# Tuning a minibinder for a bacterial tetraphosphatase

The target is bacterial bis(5'-nucleosyl)-tetraphosphatase (asymmetrical).

Target sequence: MKVKTLSAGVIVVRRENGEWRYLLLRAYNYWDFPKGIVEPGEDPLQAAIREVKEETGIEDLVFRWGYDYRETPPYGKGKVARYYVAETRTRKVILPVSPELGRPEHDEYRWVSYEEARRLLSPRVVPILDWAHRLITGALKAPPPTTAPQNGDGRSNGSH

Starting binder: QSADEILEDLVDDAQQMMKLMRRRLERLAARNDSEEIRALMRRFRQIAQREHRFLQMLVRRFQQ

Here is the predicted structure of the unmutated complex.
Amino acid sequence: MKVKTLSAGVIVVRRENGEWRYLLLRAYNYWDFPKGIVEPGEDPLQAAIREVKEETGIEDLVFRWGYDYRETPPYGKGKVARYYVAETRTRKVILPVSPELGRPEHDEYRWVSYEEARRLLSPRVVPILDWAHRLITGALKAPPPTTAPQNGDGRSNGSH
Amino acid sequence: QSADEILEDLVDDAQQMMKLMRRRLERLAARNDSEEIRALMRRFRQIAQREHRFLQMLVRRFQQ
Repeated sequence: MKVKTLSAGVIVVRRENGEWRYLLLRAYNYWDFPKGIVEPGEDPLQAAIREVKEETGIEDLVFRWGYDYRETPPYGKGKVARYYVAETRTRKVILPVSPELGRPEHDEYRWVSYEEARRLLSPRVVPILDWAHRLITGALKAPPPTTAPQNGDGRSNGSH
Repeated sequence: QSADEILEDLVDDAQQMMKLMRRRLERLAARNDSEEIRALMRRFRQIAQREHRFLQMLVRRFQQ
């Protein structure tokens, strides 16, 4: 299948009472991490950061575990969603009102446990959540946080 | 492909395309601040609102 659209987002986590919490956004009945289409000529990491700011108001992302990413297999008509992982100290999310809708594009946000995230996310995203959880809990070796990932590296095969 | 997978993909497509269109139209408006462009932005908003109501109806009907 020919990839026609890359979306990029961030699995945003925060530490709460000794546990990791994951930021999920809901549109209609569907939960996902913040993400959006990478525009032509735009760096995917910068697109992911932009989308987090636009959809949640979060501006203090810290890429503590480096810039590795995982991607869904192609789905729909050649879509791929790429996810990075970052920590925030921000708890309060702002769901901005869409000017064209007169309401937020997302109906709800929630900080959830790993287990709840696994229940809420679609099957194509769950392996990516699992990868992120292993990374932030130390079950995987993270690259040093002082270097950005090299483009075109092909870090999409982390599913179990 | 289940009906739920089709609906999820449709919702994702709709949201992402509307965001992209908004950004493109805002760039156009920034370069060409005219009543014609402002009228197009108002029409885009009407289209977005109709799309949202349609998606709400679809999800409610098939997401019992």

None of these binders has been made or tested; every structure and binding effect is a prediction.

## Round 1: Q16D

Gln16, in the binder's first helix, rests against target Ile37 and hydrogen-bonds to its backbone. Does Q16D damage the interface?

Result: No, it is predicted to benefit binding and enters the parent sequence, the best design so far. Asp16 loses the hydrogen bond but still touches Ile37 and forms a salt bridge with target Lys79. That charge pairing probably explains the gain.

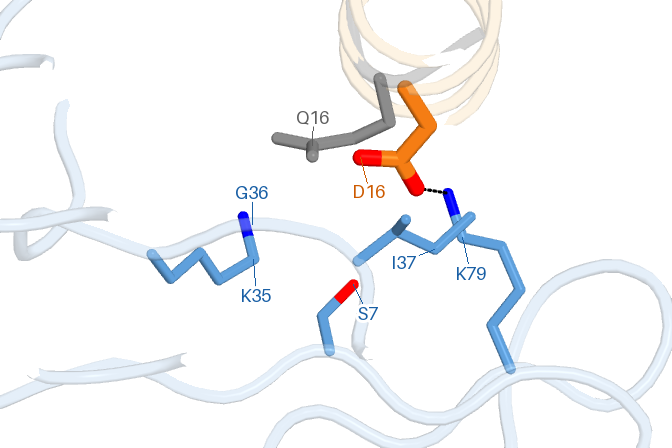
Q16D near target Lys35, Ile37 and Lys79, with the old side chain gray, the new one orange and target residues blue. Here and below, any dashes link polar atoms that lie close in one sampled model; the text counts only contacts that most of the models share.

## Round 2: D9N and E51V

Binder Asp9 forms a salt bridge with target Arg124, while binder Glu51, in the second helix, has no lasting target contact. After D9N and E51V, does the binder attach better?

Result: Yes, it is predicted to attach better, and both mutations stay. Asn9 hydrogen-bonds to Arg124, which gains a salt bridge with binder Glu8. Val51 makes no regular contact. Shedding two negative charges may suit the target's acidic patches, but neither mutation can be credited separately.

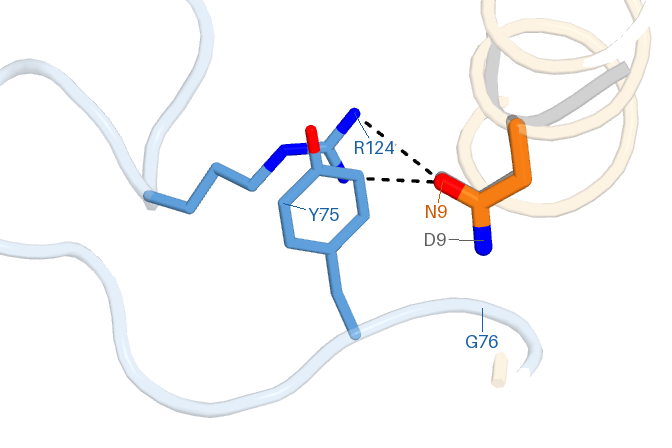
D9N beside target Tyr75, Gly76 and Arg124.

## Round 3: D16K

Binder Asp16 touches target Ile37 and pairs with Lys79. Would you expect D16K to loosen the binder's hold?

Result: Yes, the modelled hold loosens, so Asp16 remains. Lys16 hydrogen-bonds to target Ser7, but loses the salt bridge and brings a positive charge near target Lys35. Aspartate beats both glutamine and lysine here, suggesting that this lysine-lined spot prefers an acid.

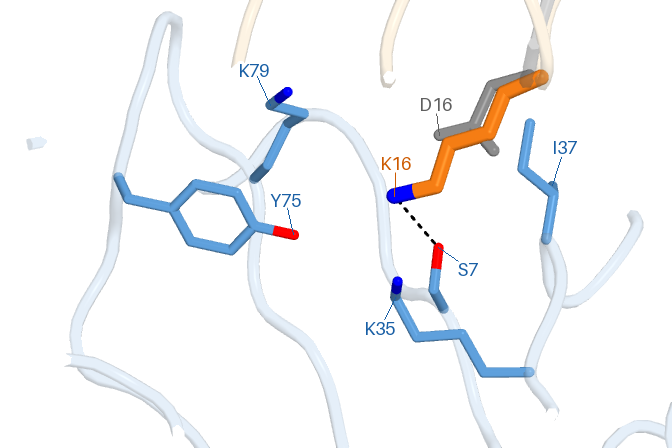
D16K among target Ser7, Lys35, Ile37 and Lys79.

## Round 4: E5I

Binder Glu5 only grazes target Arg124. How would you rate E5I?

Result: Neutral, by prediction, and the parent sequence stands. Ile5 finds no lasting partner, and there was probably little to lose.

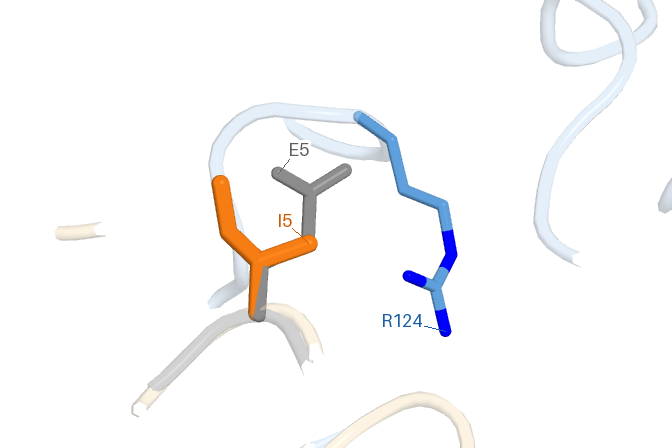
E5I near target Arg124.

## Round 5: D13L, L20M and Q56L

Binder Asp13 pairs with target Lys79, Leu20 brushes target Glu39, and Gln56 lies against target Tyr28. True or false: D13L, L20M and Q56L together make a weaker binder.

Result: False, it is predicted to become stronger, and all three join the parent sequence. Leu13 and Met20 have no consistent target contact, while Leu56 stays against Tyr28 and binder Leu7 now meets target Tyr30. Leucine may suit an aromatic neighbor better than glutamine does, though this round cannot apportion the gain.

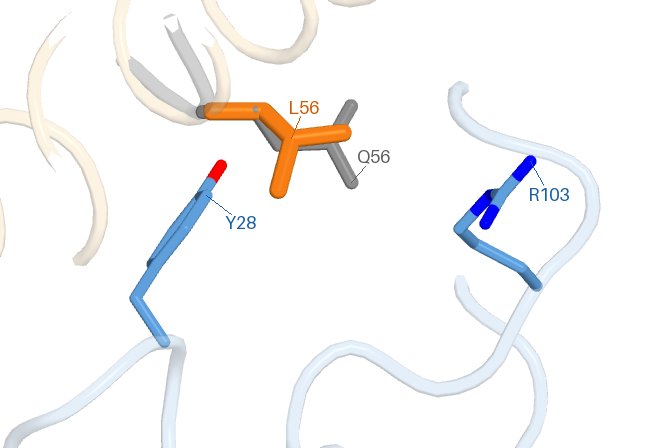
Q56L beside target Tyr28 and Arg103.

## Round 6: L7Y, A48W and L56I

Binder Leu7, Ala48 and Leu56 rest against target Tyr30, Glu100 and Tyr28, respectively. Are L7Y, A48W and L56I together harmful or helpful to the complex?

Result: Harmful in the prediction, so none is kept. Ile56 still meets Tyr28, but Tyr7 only skims Tyr30, and Trp48 makes scant contact with target Glu100 and Leu101. The large rings may fit poorly, although any of the three could be responsible.

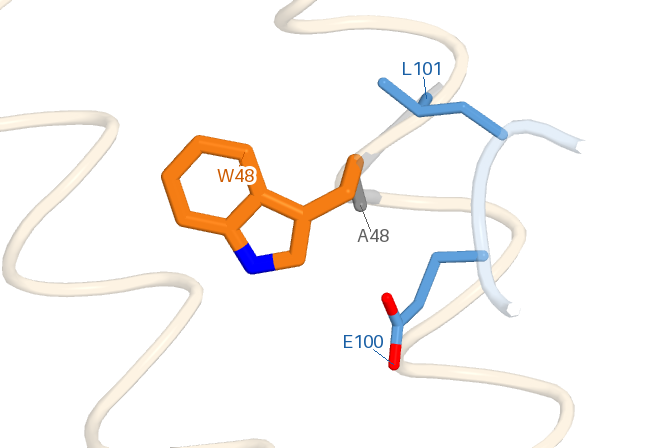
A48W near target Glu100 and Leu101.

## Round 7: D4E

Binder Asp4 hydrogen-bonds to target Tyr30. Does D4E damage the interface?

Result: No, predicted binding holds, and the parent sequence keeps Asp4. The longer Glu4 preserves the hydrogen bond and also leans on Tyr30. Either acid seems adequate.

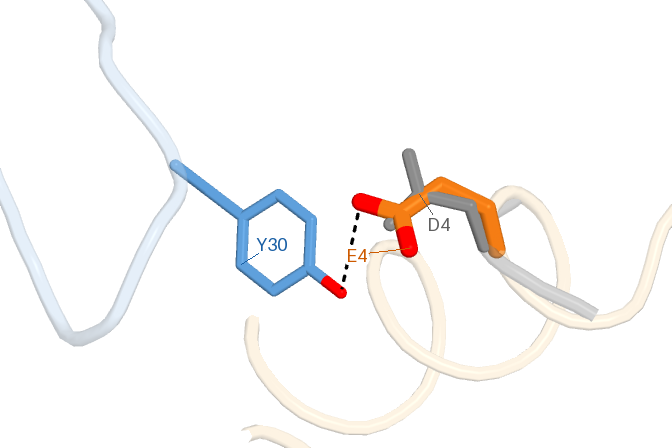
D4E beside target Tyr30.

## Round 8: L25T

Binder Leu25, in the first helix, has no regular target contact. Does the binder attach better after L25T?

Result: No, it is expected to attach about as before, and Leu25 stays. Thr25 also lies clear of the target, which probably explains the tolerance.

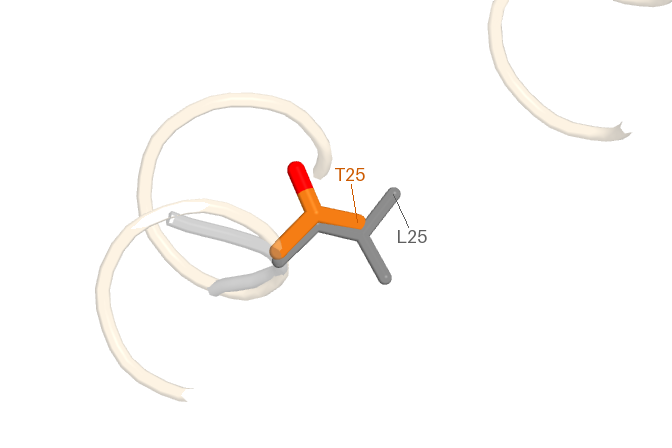
L25T, with no target residue close enough to draw.

## Round 9: Q15F, F44L and A48G

Binder Gln15 lightly touches target Ala27, Glu105 and His106, while binder Phe44 and Ala48 sit against target Glu100. Would you expect Q15F, F44L and A48G to loosen the hold?

Result: No, the computed hold is about the same, and the set is not adopted. Phe15 nestles against target Tyr28, Leu101 and Glu105, Leu44 keeps contact with Glu100, and Gly48 hardly reaches it. Gains and losses may cancel, since glycine also tends to destabilize helices.

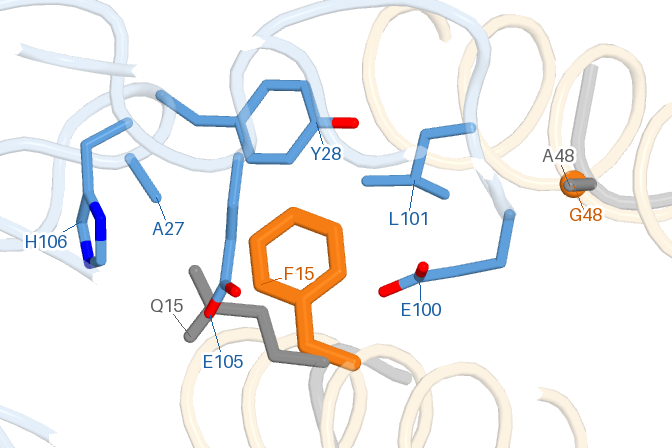
Q15F and A48G near target Tyr28, Glu100, Leu101 and Glu105.

## Round 10: K19G

Binder Lys19 forms salt bridges with target Glu51 and Glu55 and hydrogen-bonds to the backbone of target Lys35. How would you rate K19G?

Result: Neutral in the prediction, and Lys19 is retained. Gly19 loses all those contacts, while binder Asp16 gains a hydrogen bond to target Ser7 and binder Arg23 settles against target Arg50. These shifts may compensate, or the salt bridges may be worth less than they appear.

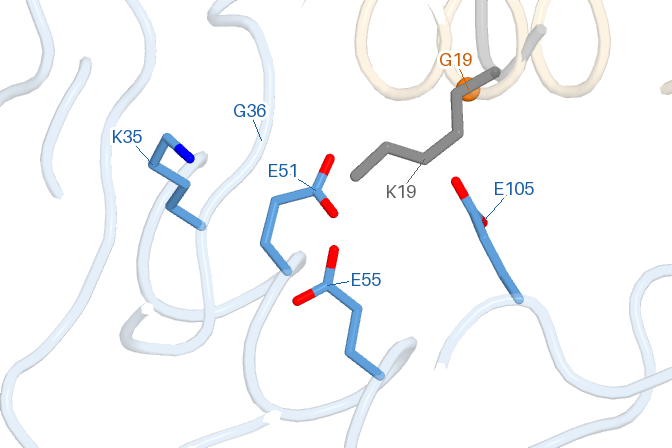
K19G near target Lys35, Glu51 and Glu55.

## Round 11: F44R, H52M and L55V

In the second helix, binder Phe44 touches target Glu100 and Leu55 touches target Tyr28. Binder His52 hydrogen-bonds to Tyr28 and lies against it, Leu101 and Arg103. True or false: F44R, H52M and L55V weaken the binder.

Result: True, predicted binding becomes far weaker, and all are discarded. Arg44 and Val55 lose hold of the target. Met52 still meets Tyr28 and Leu101, but loses the hydrogen bond and Arg103. The combined loss suggests that this helix face matters, without singling out one residue.

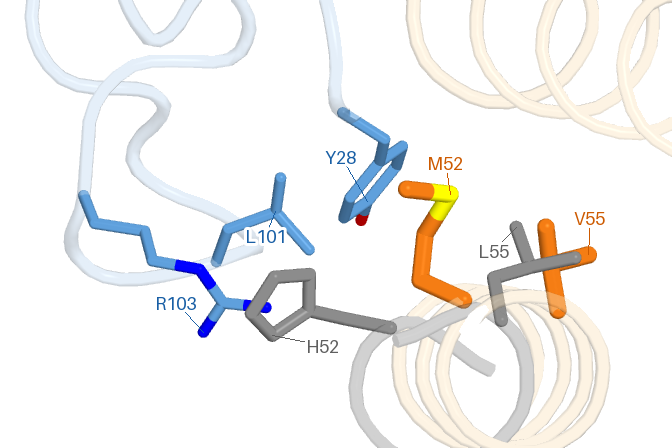
H52M and L55V beside target Tyr28, Leu101 and Arg103.

## Round 12: M21I and A48D

Binder Met21 has no lasting target contact, and Ala48 rests on target Glu100. Are M21I and A48D harmful or helpful?

Result: Very harmful, by prediction, so neither is kept. Ile21 stays off the target. Asp48 pairs with target Arg103, but no longer rests on Glu100, which also loses its salt bridge with binder Arg22. An acid may be unwelcome so near Glu100, or Ile21 may disturb the binder's fold.

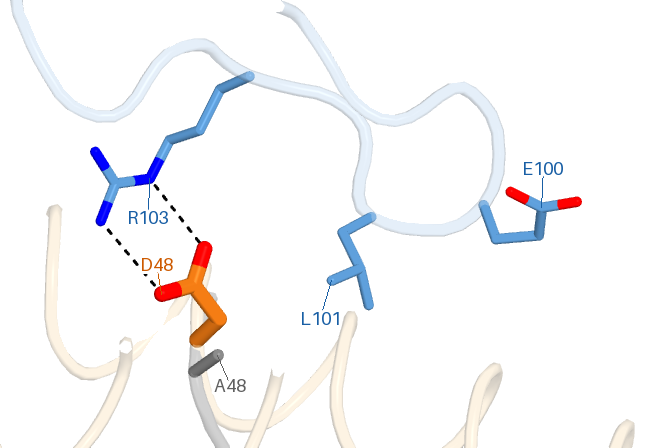
A48D near target Glu100, Leu101 and Arg103.

## Round 13: K19I

Binder Lys19 bridges to target Glu51 and Glu55 and bonds to the Lys35 backbone. Does K19I damage the interface?

Result: Yes, modelled binding suffers, so Lys19 stays. Ile19 trades those interactions for contact with target Glu105. Glycine lost them without penalty, so the likelier problem is a branched, nonpolar side chain among acidic residues.

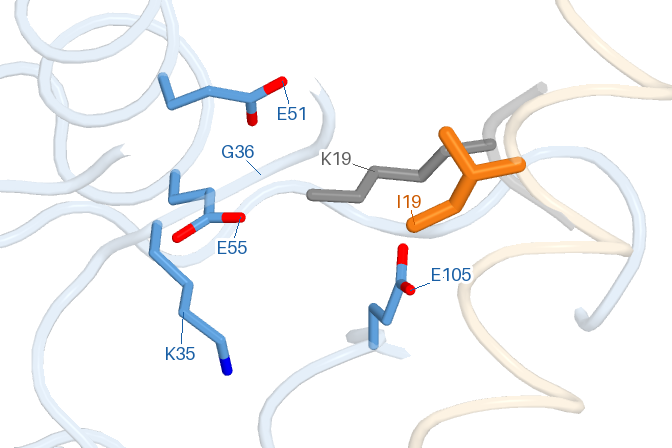
K19I among target Lys35, Glu51, Glu55 and Glu105.

## Round 14: L13D and L25T

Neither binder Leu13 nor Leu25 regularly touches the target. Does the binder attach better after L13D and L25T?

Result: No, predicted attachment is much as before, and both leucines remain. Asp13 restores its salt bridge with target Lys79, while Thr25 stays clear. Since L25T alone was neutral, this bridge seems to add little, perhaps because binder Asp12 and Asp16 already engage Lys79.

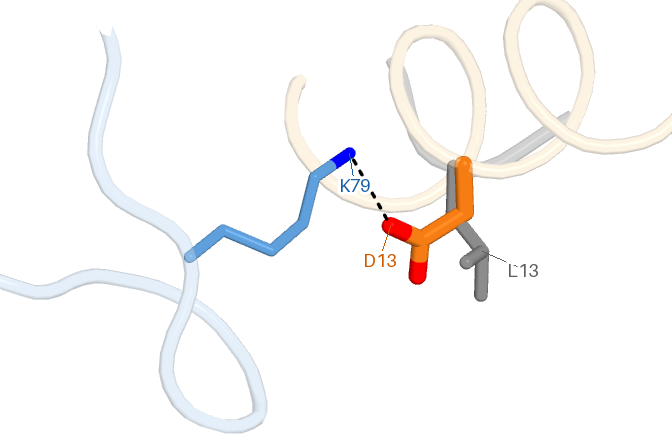
L13D beside target Lys79.

## Round 15: E8F

Binder Glu8 lies against target Tyr30, hydrogen-bonds to Ser122 and pairs with Arg124. Would you expect E8F to loosen the hold?

Result: No, the predicted hold barely shifts, and Glu8 stays. Phe8 lies against the same three residues, so the ring's surface contact may offset the lost polar bonds.

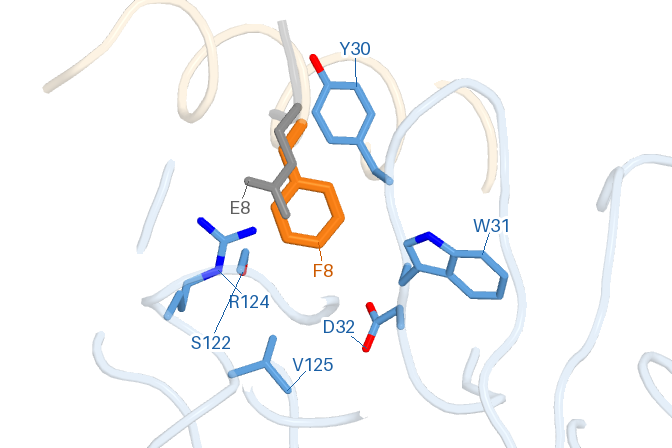
E8F among target Tyr30, Ser122 and Arg124.

## Round 16: D12Q, R22K and V59R

Binder Asp12 pairs with target Lys35 and Lys79 and hydrogen-bonds to Tyr75, though it sits near target Asp32. Binder Arg22 touches target Pro99 and pairs with Glu100 and Glu105, while binder Val59 meets target Tyr28 and Asn29. How would you rate D12Q, R22K and V59R together?

Result: Harmful, by prediction, and none is carried forward. Gln12 replaces its salt bridges with hydrogen bonds, and Lys22 retains only Glu100. Arg59 keeps both neighbors but approaches the like charge of target Arg26. Poorer charge matching is plausible at all three sites.

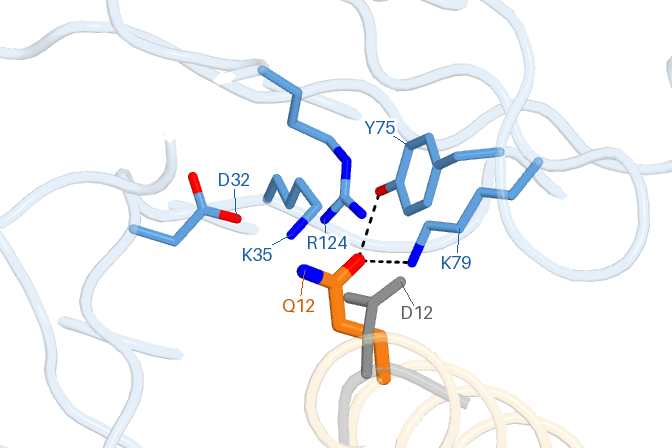
D12Q among target Asp32, Lys35, Tyr75 and Lys79.

## What this target wants

The best design comes from round 5 and carries D9N, D13L, Q16D, L20M, E51V and Q56L. It is predicted to bind far better than the starting binder, with a confidently modelled interface.

Final binder: QSADEILENLVDLAQDMMKMMRRRLERLAARNDSEEIRALMRRFRQIAQRVHRFLLMLVRRFQQ

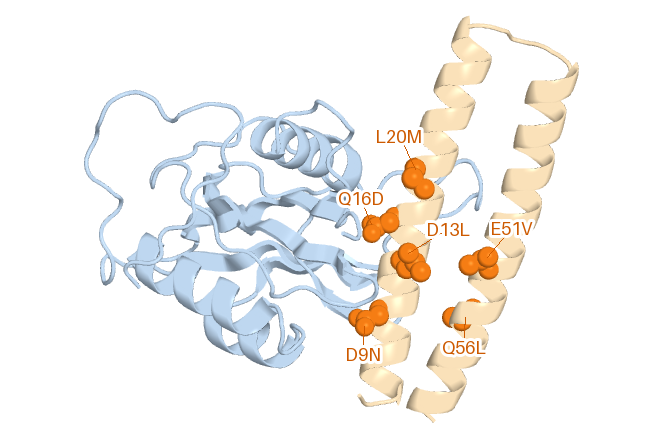
The final complex, with the target pale blue, the binder pale orange and side chains that differ from the start as orange spheres.

On the first helix, the predictions favor acids facing target Lys35 and Lys79: most clearly binder Asp16, and probably Asp12. Binder Arg22 and Arg23 supply positive charge to the target's glutamate patches, though Arg23 was never varied.

Around target Tyr28 and Tyr30, the favored design uses aliphatic binder residues (Leu7, Val11, Leu55, Leu56 and Val59) with the hydrogen-bonding His52. Against target Glu100, it has a hydrophobic side chain at binder position 44 and a small one at 48. These preferences rest on grouped mutations or unchanged residues, so they are less certain.

Binder positions 4, 5, 8, 13 and 25 tolerate the substitutions tried, and position 19 accepts lysine or glycine. The predictions argue against lysine at 16 and isoleucine at 19 and, more tentatively, against tryptophan or aspartate at 48 and against giving up the second helix's contacts with target Tyr28 and Glu100.